A valine on a helix, flanked by threonines and with an arginine and lysines nearby, is the landmark of this binding site. The target is a helix-turn-helix type 11 domain-containing protein from Pseudomonadota, and its partner is a 93-residue minibinder.

The target sequence: MEFEVNEYGVPQYPRSDARKLLVLLAAIDCLEKPTLVTLTRFTGQNKGTINADVERLREQFGVQIDKEGAVYSIRSWGEVLKKGGVKKCLRG

The starting binder: SKEEEEDAESDLEFLSAEARRFAREVDSEPARVRRQLRFVRKQLRQLAREARGMRTPVGRRVAIEARKYLGRVRAIRRRLGIPDDEDDEDDEQ

The predicted pose of the binder on its target:
């Protein structure tokens, strides 16, 4: 069963699907200026869930995600997730 | 909080720049503007509500500016012939 994609080709996973979280992480890596509104535009995810999901990535997957002002960045992918695999979630 | 205010100011900067771009491009690129305008309008409405809820001077300024740009977006929608009777034209909350 495939999920719908948005106008950027990003899969629209439900909240219960762990791939929703990985799509967000991949978006943080690939956007030039990942902020709440640009992440929302690109991923189609609810802006209100982004902060909680970033915290989950930090706490449960060990990804070191910085936020300088309003801009997210990945300082370190940590030991659990591999960048190449995570970015494949954008191609659903 | 300071983080919330910084996020709100960043969102305002992005959304206002998009609204200004739409005004410049509506005649030459109407299909693209029509396609992109819905997101910007929705986000400006959400931003205005969230910023007002902060109850700080920064939040009040952001809410005022977001409403100003909502007015500009409404004018662009009229130029494109988009009906105003869609859902949520009124601030329900």

All structures and binding changes described here come from computational prediction, not from lab measurements.

The valine is V37. In the starting model, the binder surrounds it with D11, F14 and L15 from its first helix and F39 and Q43 from its second. Acidic binder residues pair with the target's positive charges: E3 and D7 with K67, D11 and E50 with K47, and E18 with R41. Each round alters the template, meaning the best design so far, and is judged against it.

What does R35Y do in the binder's second helix? It is predicted to weaken binding. The arginine only grazes the target's E7, whereas tyrosine rests against it and forms a hydrogen bond. Those added contacts don't explain the decline, and the template keeps R35.

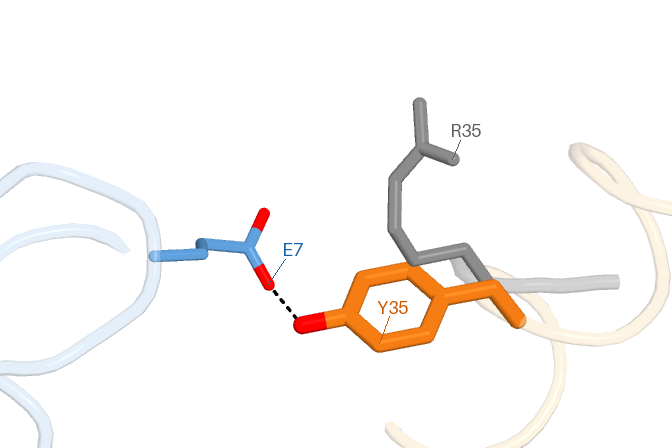
R35Y beside the target's E7, with the old side chain in gray, the new one in orange and the target in blue. Dashes in these pictures mark polar contacts in a single prediction; the text goes by what most predictions agree on, which may be fewer bonds.

How about F39Y, one turn along the same helix? Predicted binding is sharply reduced. Phenylalanine lies against the target's V37, T40 and R41, but the tyrosine variant cannot be placed reliably. The only addition is a hydroxyl, which may lack room or a hydrogen-bond partner here.

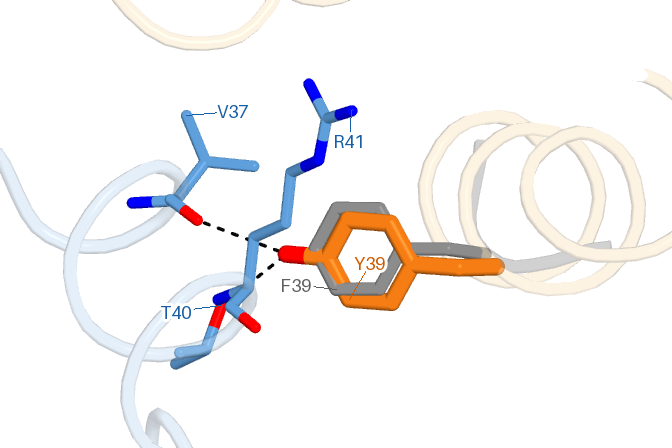
F39Y with the target's V37, T40 and R41.

What happens with D11Y in the first helix? The modelled interface deteriorates badly. Aspartate touches the target's V37, hydrogen-bonds to its backbone and forms a salt bridge with K47. Tyrosine leaves the binding arrangement uncertain, probably because a large neutral ring cannot do the work of a short carboxylate.

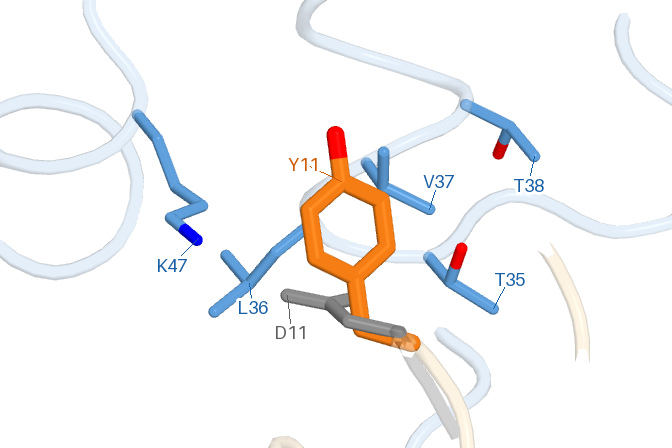
D11Y laid onto the template's pose, near the target's T35, L36, V37, T38 and K47.

How does E3Y+E18Y fare? The pair is computed to be strongly unfavorable. Binder position 3 gives up its salt bridge to the target's K67 and lies against L36 and K47, while position 18 trades its salt bridge with the target's R41 for simple packing. The binder's E6 also picks up contact with the target's G69. The new packing seems a poor exchange for charge pairing, though the two changes can't be judged separately.

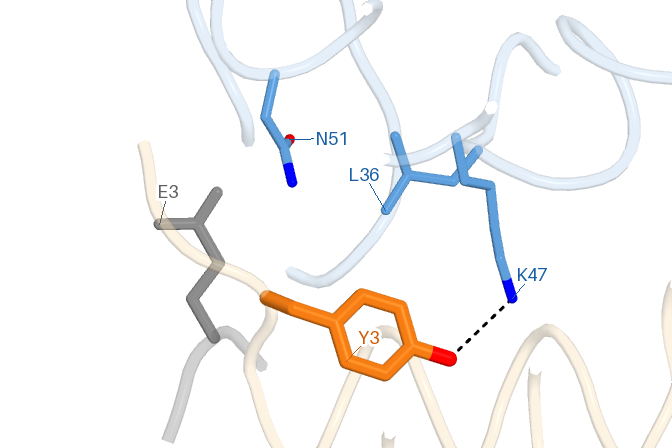
E3Y near the target's L36, K47 and N51, with the old binder laid onto the new pose.

What about D11F+Q46W, which adds an aromatic ring to each interface helix? It is predicted to weaken binding greatly. In the template, D11 pairs with the target's K47 and Q46 leans against the same lysine. The variant has no dependable pose. Losing the aspartate could be enough to account for this, as D11Y suggests, so the tryptophan's own effect is unknown.

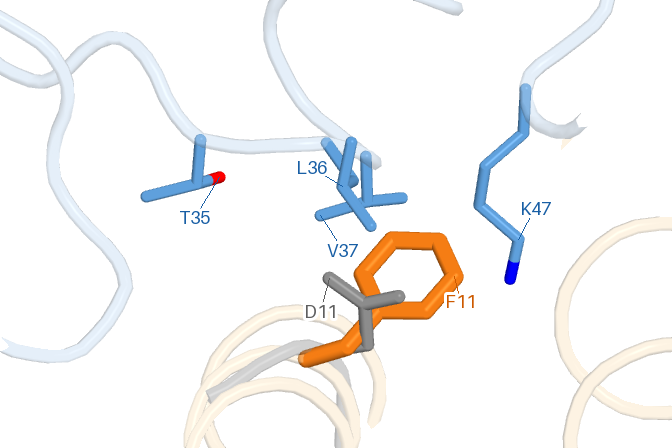
D11F laid onto the template's pose, with the target's T35, L36, V37 and K47.

Does D7Q make a difference? It is predicted to be highly deleterious. The binder's D7 sits against the target's L36 and forms a salt bridge with K67. Glutamine is longer and uncharged, and the complex becomes poorly defined, perhaps because that attraction is gone.

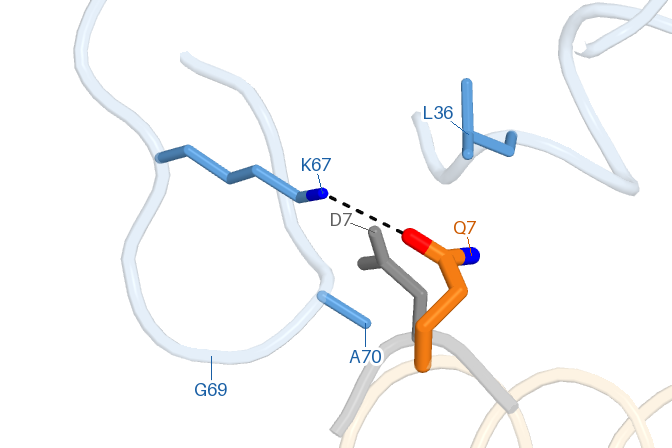
D7Q among the target's L36, K67, G69 and A70.

What comes of F14I, midway along the first helix? Predicted binding is greatly improved, and this variant becomes the template. Phenylalanine touches the target's V37, T38 and R41, whereas isoleucine keeps V37 and reaches T35. The compact, branched side chain may sit more comfortably by the valine, although the contacts alone don't account for so large a gain.

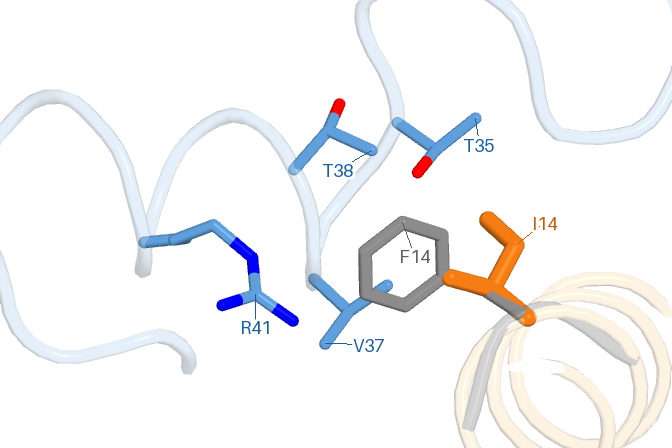
F14I with the target's T35, V37, T38 and R41.

How does this template respond to D7N+D87G? The modelled interface deteriorates. Asparagine preserves contact with the target's L36, but offers K67 a neutral hydrogen bond in place of a salt bridge. Binder position 87, in the fourth helix, makes no lasting contact with the target before or after, so the lost charge at position 7 is the likelier cause.

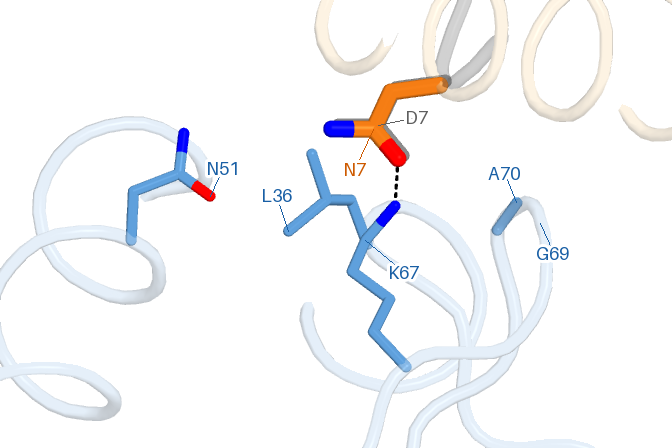
D7N among the target's L36, N51, K67, G69 and A70.

What is the effect of Q43L+E50D in the second helix? Predicted binding falls steeply. The binder's Q43 had touched the target's V37, and its E50 had paired with the target's K47, but the variant has no clear placement. Aspartate may be too short to reach the lysine, or leucine may suit a partly polar spot poorly. This round can't tell which.

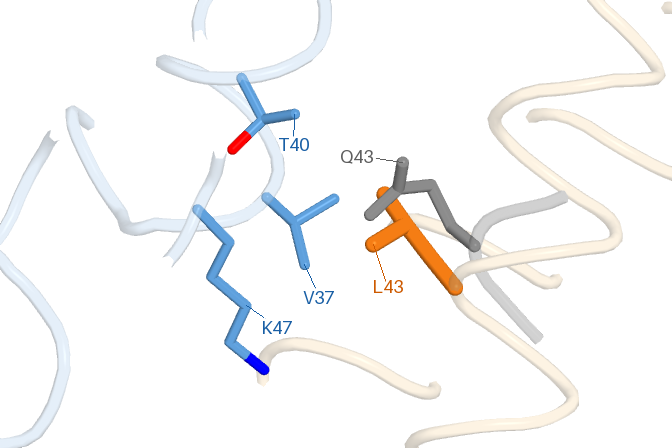
Q43L with the target's V37, T40 and K47.

And D11E+F39D? The combination is computed to be very unfavorable. Glutamate retains contact with the target's V37 and the salt bridge to K47. Aspartate at binder position 39 forms a salt bridge with the target's R41 but no longer covers V37 and T40, which now hydrogen-bond to the binder's Q43, the valine through its backbone. Losing the ring plausibly outweighs these polar gains, though the longer acid at position 11 may also carry a cost.

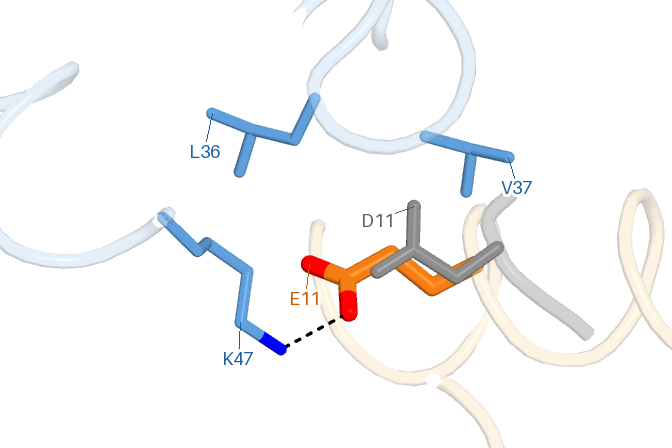
D11E beside the target's L36, V37 and K47.

What does D7L do? It is predicted to weaken binding severely. Leucine might seem a natural neighbor for the target's L36, but it cannot replace aspartate's salt bridge to K67, and no convincing complex emerges. Charge again appears to matter here.

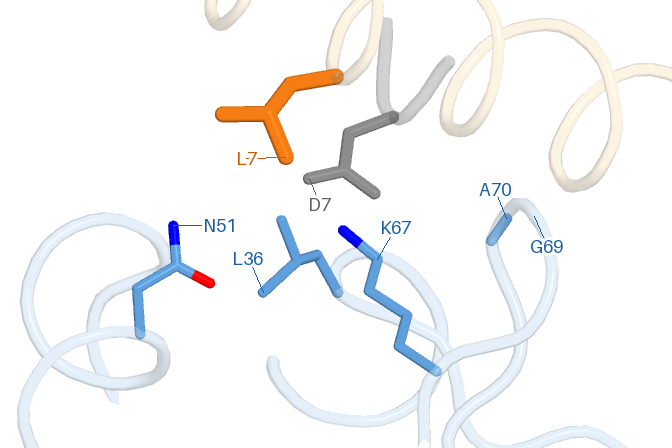
D7L among the target's L36, N51, K67, G69 and A70.

How does F39W compare with the template? Predicted binding is reduced. Tryptophan covers the same target residues as phenylalanine: V37, T40 and R41. Elsewhere, the binder's Q43 loses the target's V37, its E6 meets the target's G69, and its R21 comes close to the target's similarly charged R41. The bigger ring may nudge the binder into a less comfortable fit.

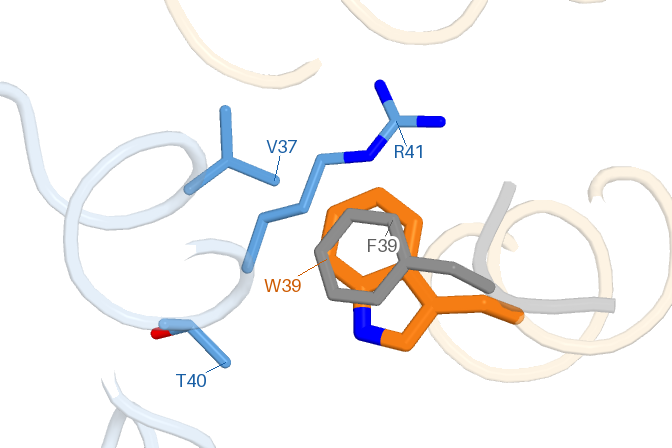
F39W against the target's V37, T40 and R41.

What follows from I14Y+A31R? The modelled interface improves, and both changes enter the template. Tyrosine lets go of the target's T35, lies against V37 and T38, and hydrogen-bonds to R41, a bond the original phenylalanine side chain could not make. The gain comes even though the binder's Q43 slips off the valine and its R21 approaches the target's R41. Binder position 31 has no persistent target contact in either form, so tyrosine is the likelier contributor, but it is not tested alone.

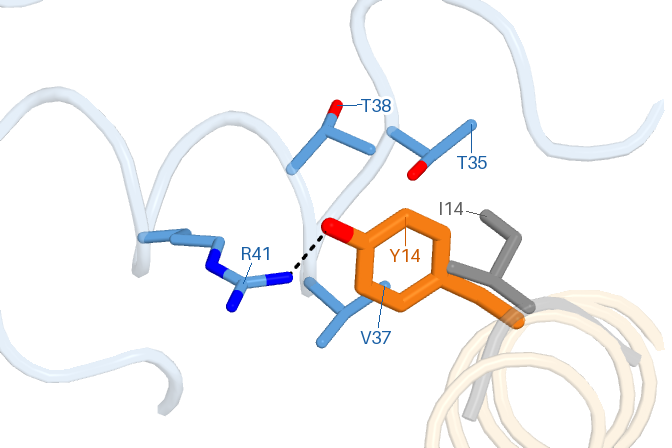
I14Y with the target's T35, V37, T38 and R41.

Where does D7E+Q43M lead? It is predicted to be deleterious. The binder's new glutamate keeps the contact with the target's L36 and the salt bridge to K67, adding packing against that lysine and a hydrogen bond to N51. Methionine settles against the target's V37, which glutamine only brushed. The richer contacts leave the decline unexplained, and neither change is kept.

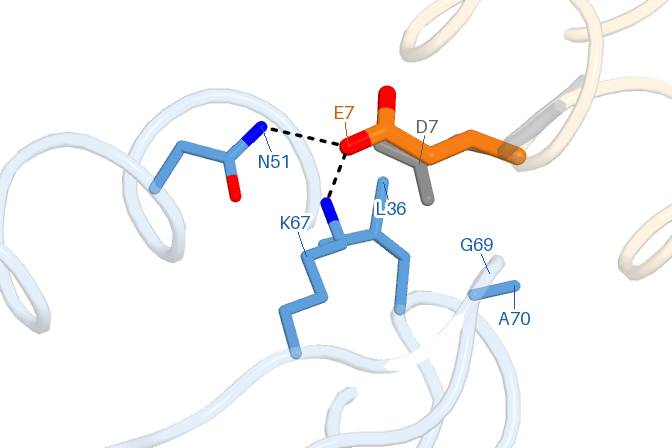
D7E among the target's L36, N51, K67, G69 and A70.

What happens with E18A? Predicted binding is greatly reduced. Alanine removes the salt bridge to the target's R41, and the binder's position becomes uncertain. The glutamate may both hold that arginine and offset repulsion from the binder's nearby R21.

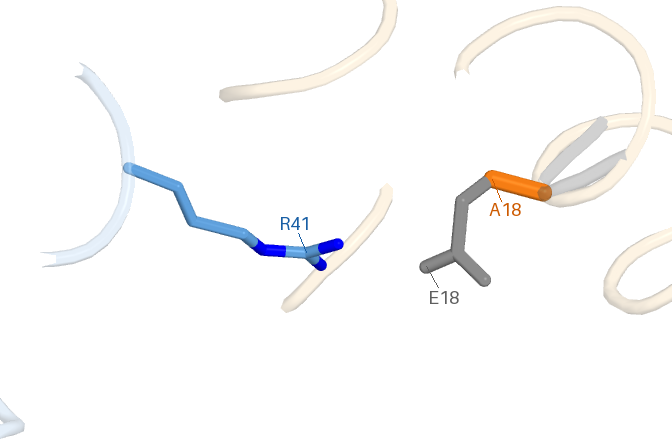
E18A laid onto the template's pose, beside the target's R41.

How about D7K+E18P? The pair is computed to be strongly unfavorable. The acids that paired with the target's K67 and R41 are both gone, and there is no trustworthy pose. Lysine would bring like charges together and proline tends to disrupt a helix, so either could be responsible.

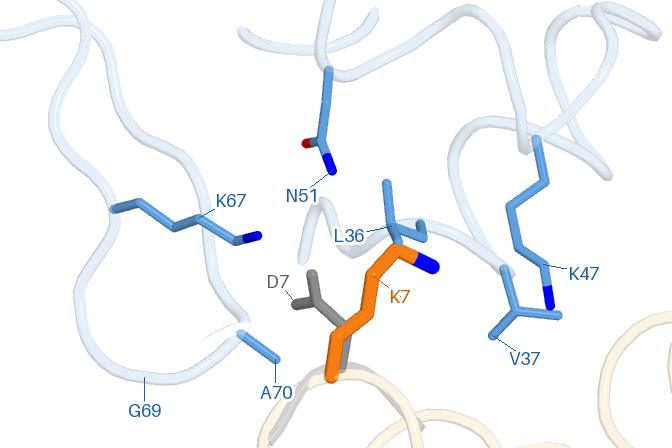
D7K laid onto the template's pose, with target residues including L36, N51 and K67.

What does D11V bring? The modelled interface deteriorates sharply. Valine is close to aspartate in size, but its side chain can neither hydrogen-bond to the backbone of the target's V37 nor pair with K47. As with the aromatic replacements, no reliable complex results, which suggests that bulk alone is not the problem.

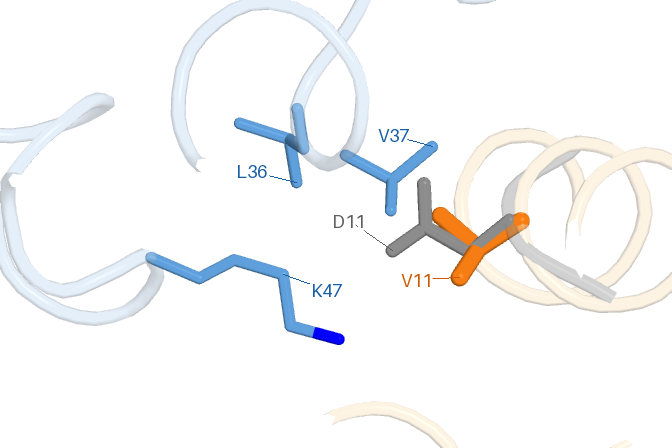
D11V laid onto the template's pose, near the target's L36, V37 and K47.

The best design of the series is the one from the I14Y+A31R round. It differs from the start by F14Y+A31R, its predicted binding is greatly improved, and its interface is modelled with confidence.

Its sequence: SKEEEEDAESDLEYLSAEARRFAREVDSEPRRVRRQLRFVRKQLRQLAREARGMRTPVGRRVAIEARKYLGRVRAIRRRLGIPDDEDDEDDEQ

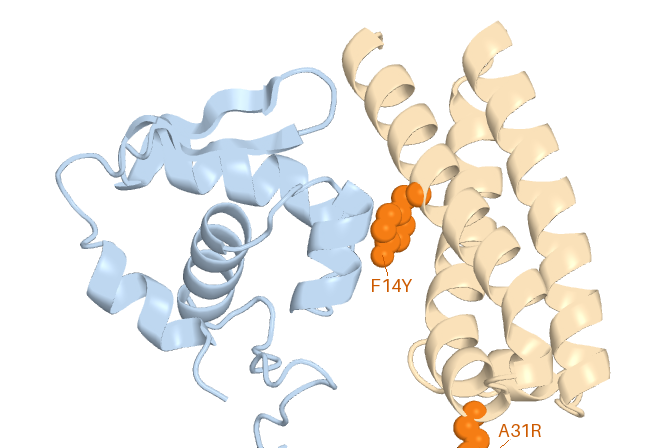
The final complex, with the target in pale blue, the binder in pale orange and the binder's Y14 and R31 as orange spheres.

For this target, the predictions favor a snug hydrophobic cover over V37, edged with acids. Binder positions 14, 15 and 39 supply the cover. At 14, isoleucine ranks well above phenylalanine, and tyrosine, which packs while hydrogen-bonding to the target's R41, ranks higher still when accompanied by A31R. At 39, phenylalanine is preferred to tryptophan and strongly preferred to tyrosine. The binder's L15 touches the valine but is never varied.

Among the acids, the models favor aspartate at 11 for the target's V37 backbone and K47, aspartate at 7 for its K67, and glutamate at 18 for its R41. The binder's E3, Q43, Q46 and E50 also look worth keeping, though they are changed only in pairs. The things to avoid are replacing the paired acids with neutral or positive residues, adding bulk or polarity at 39, and assuming that more contacts mean stronger predicted binding.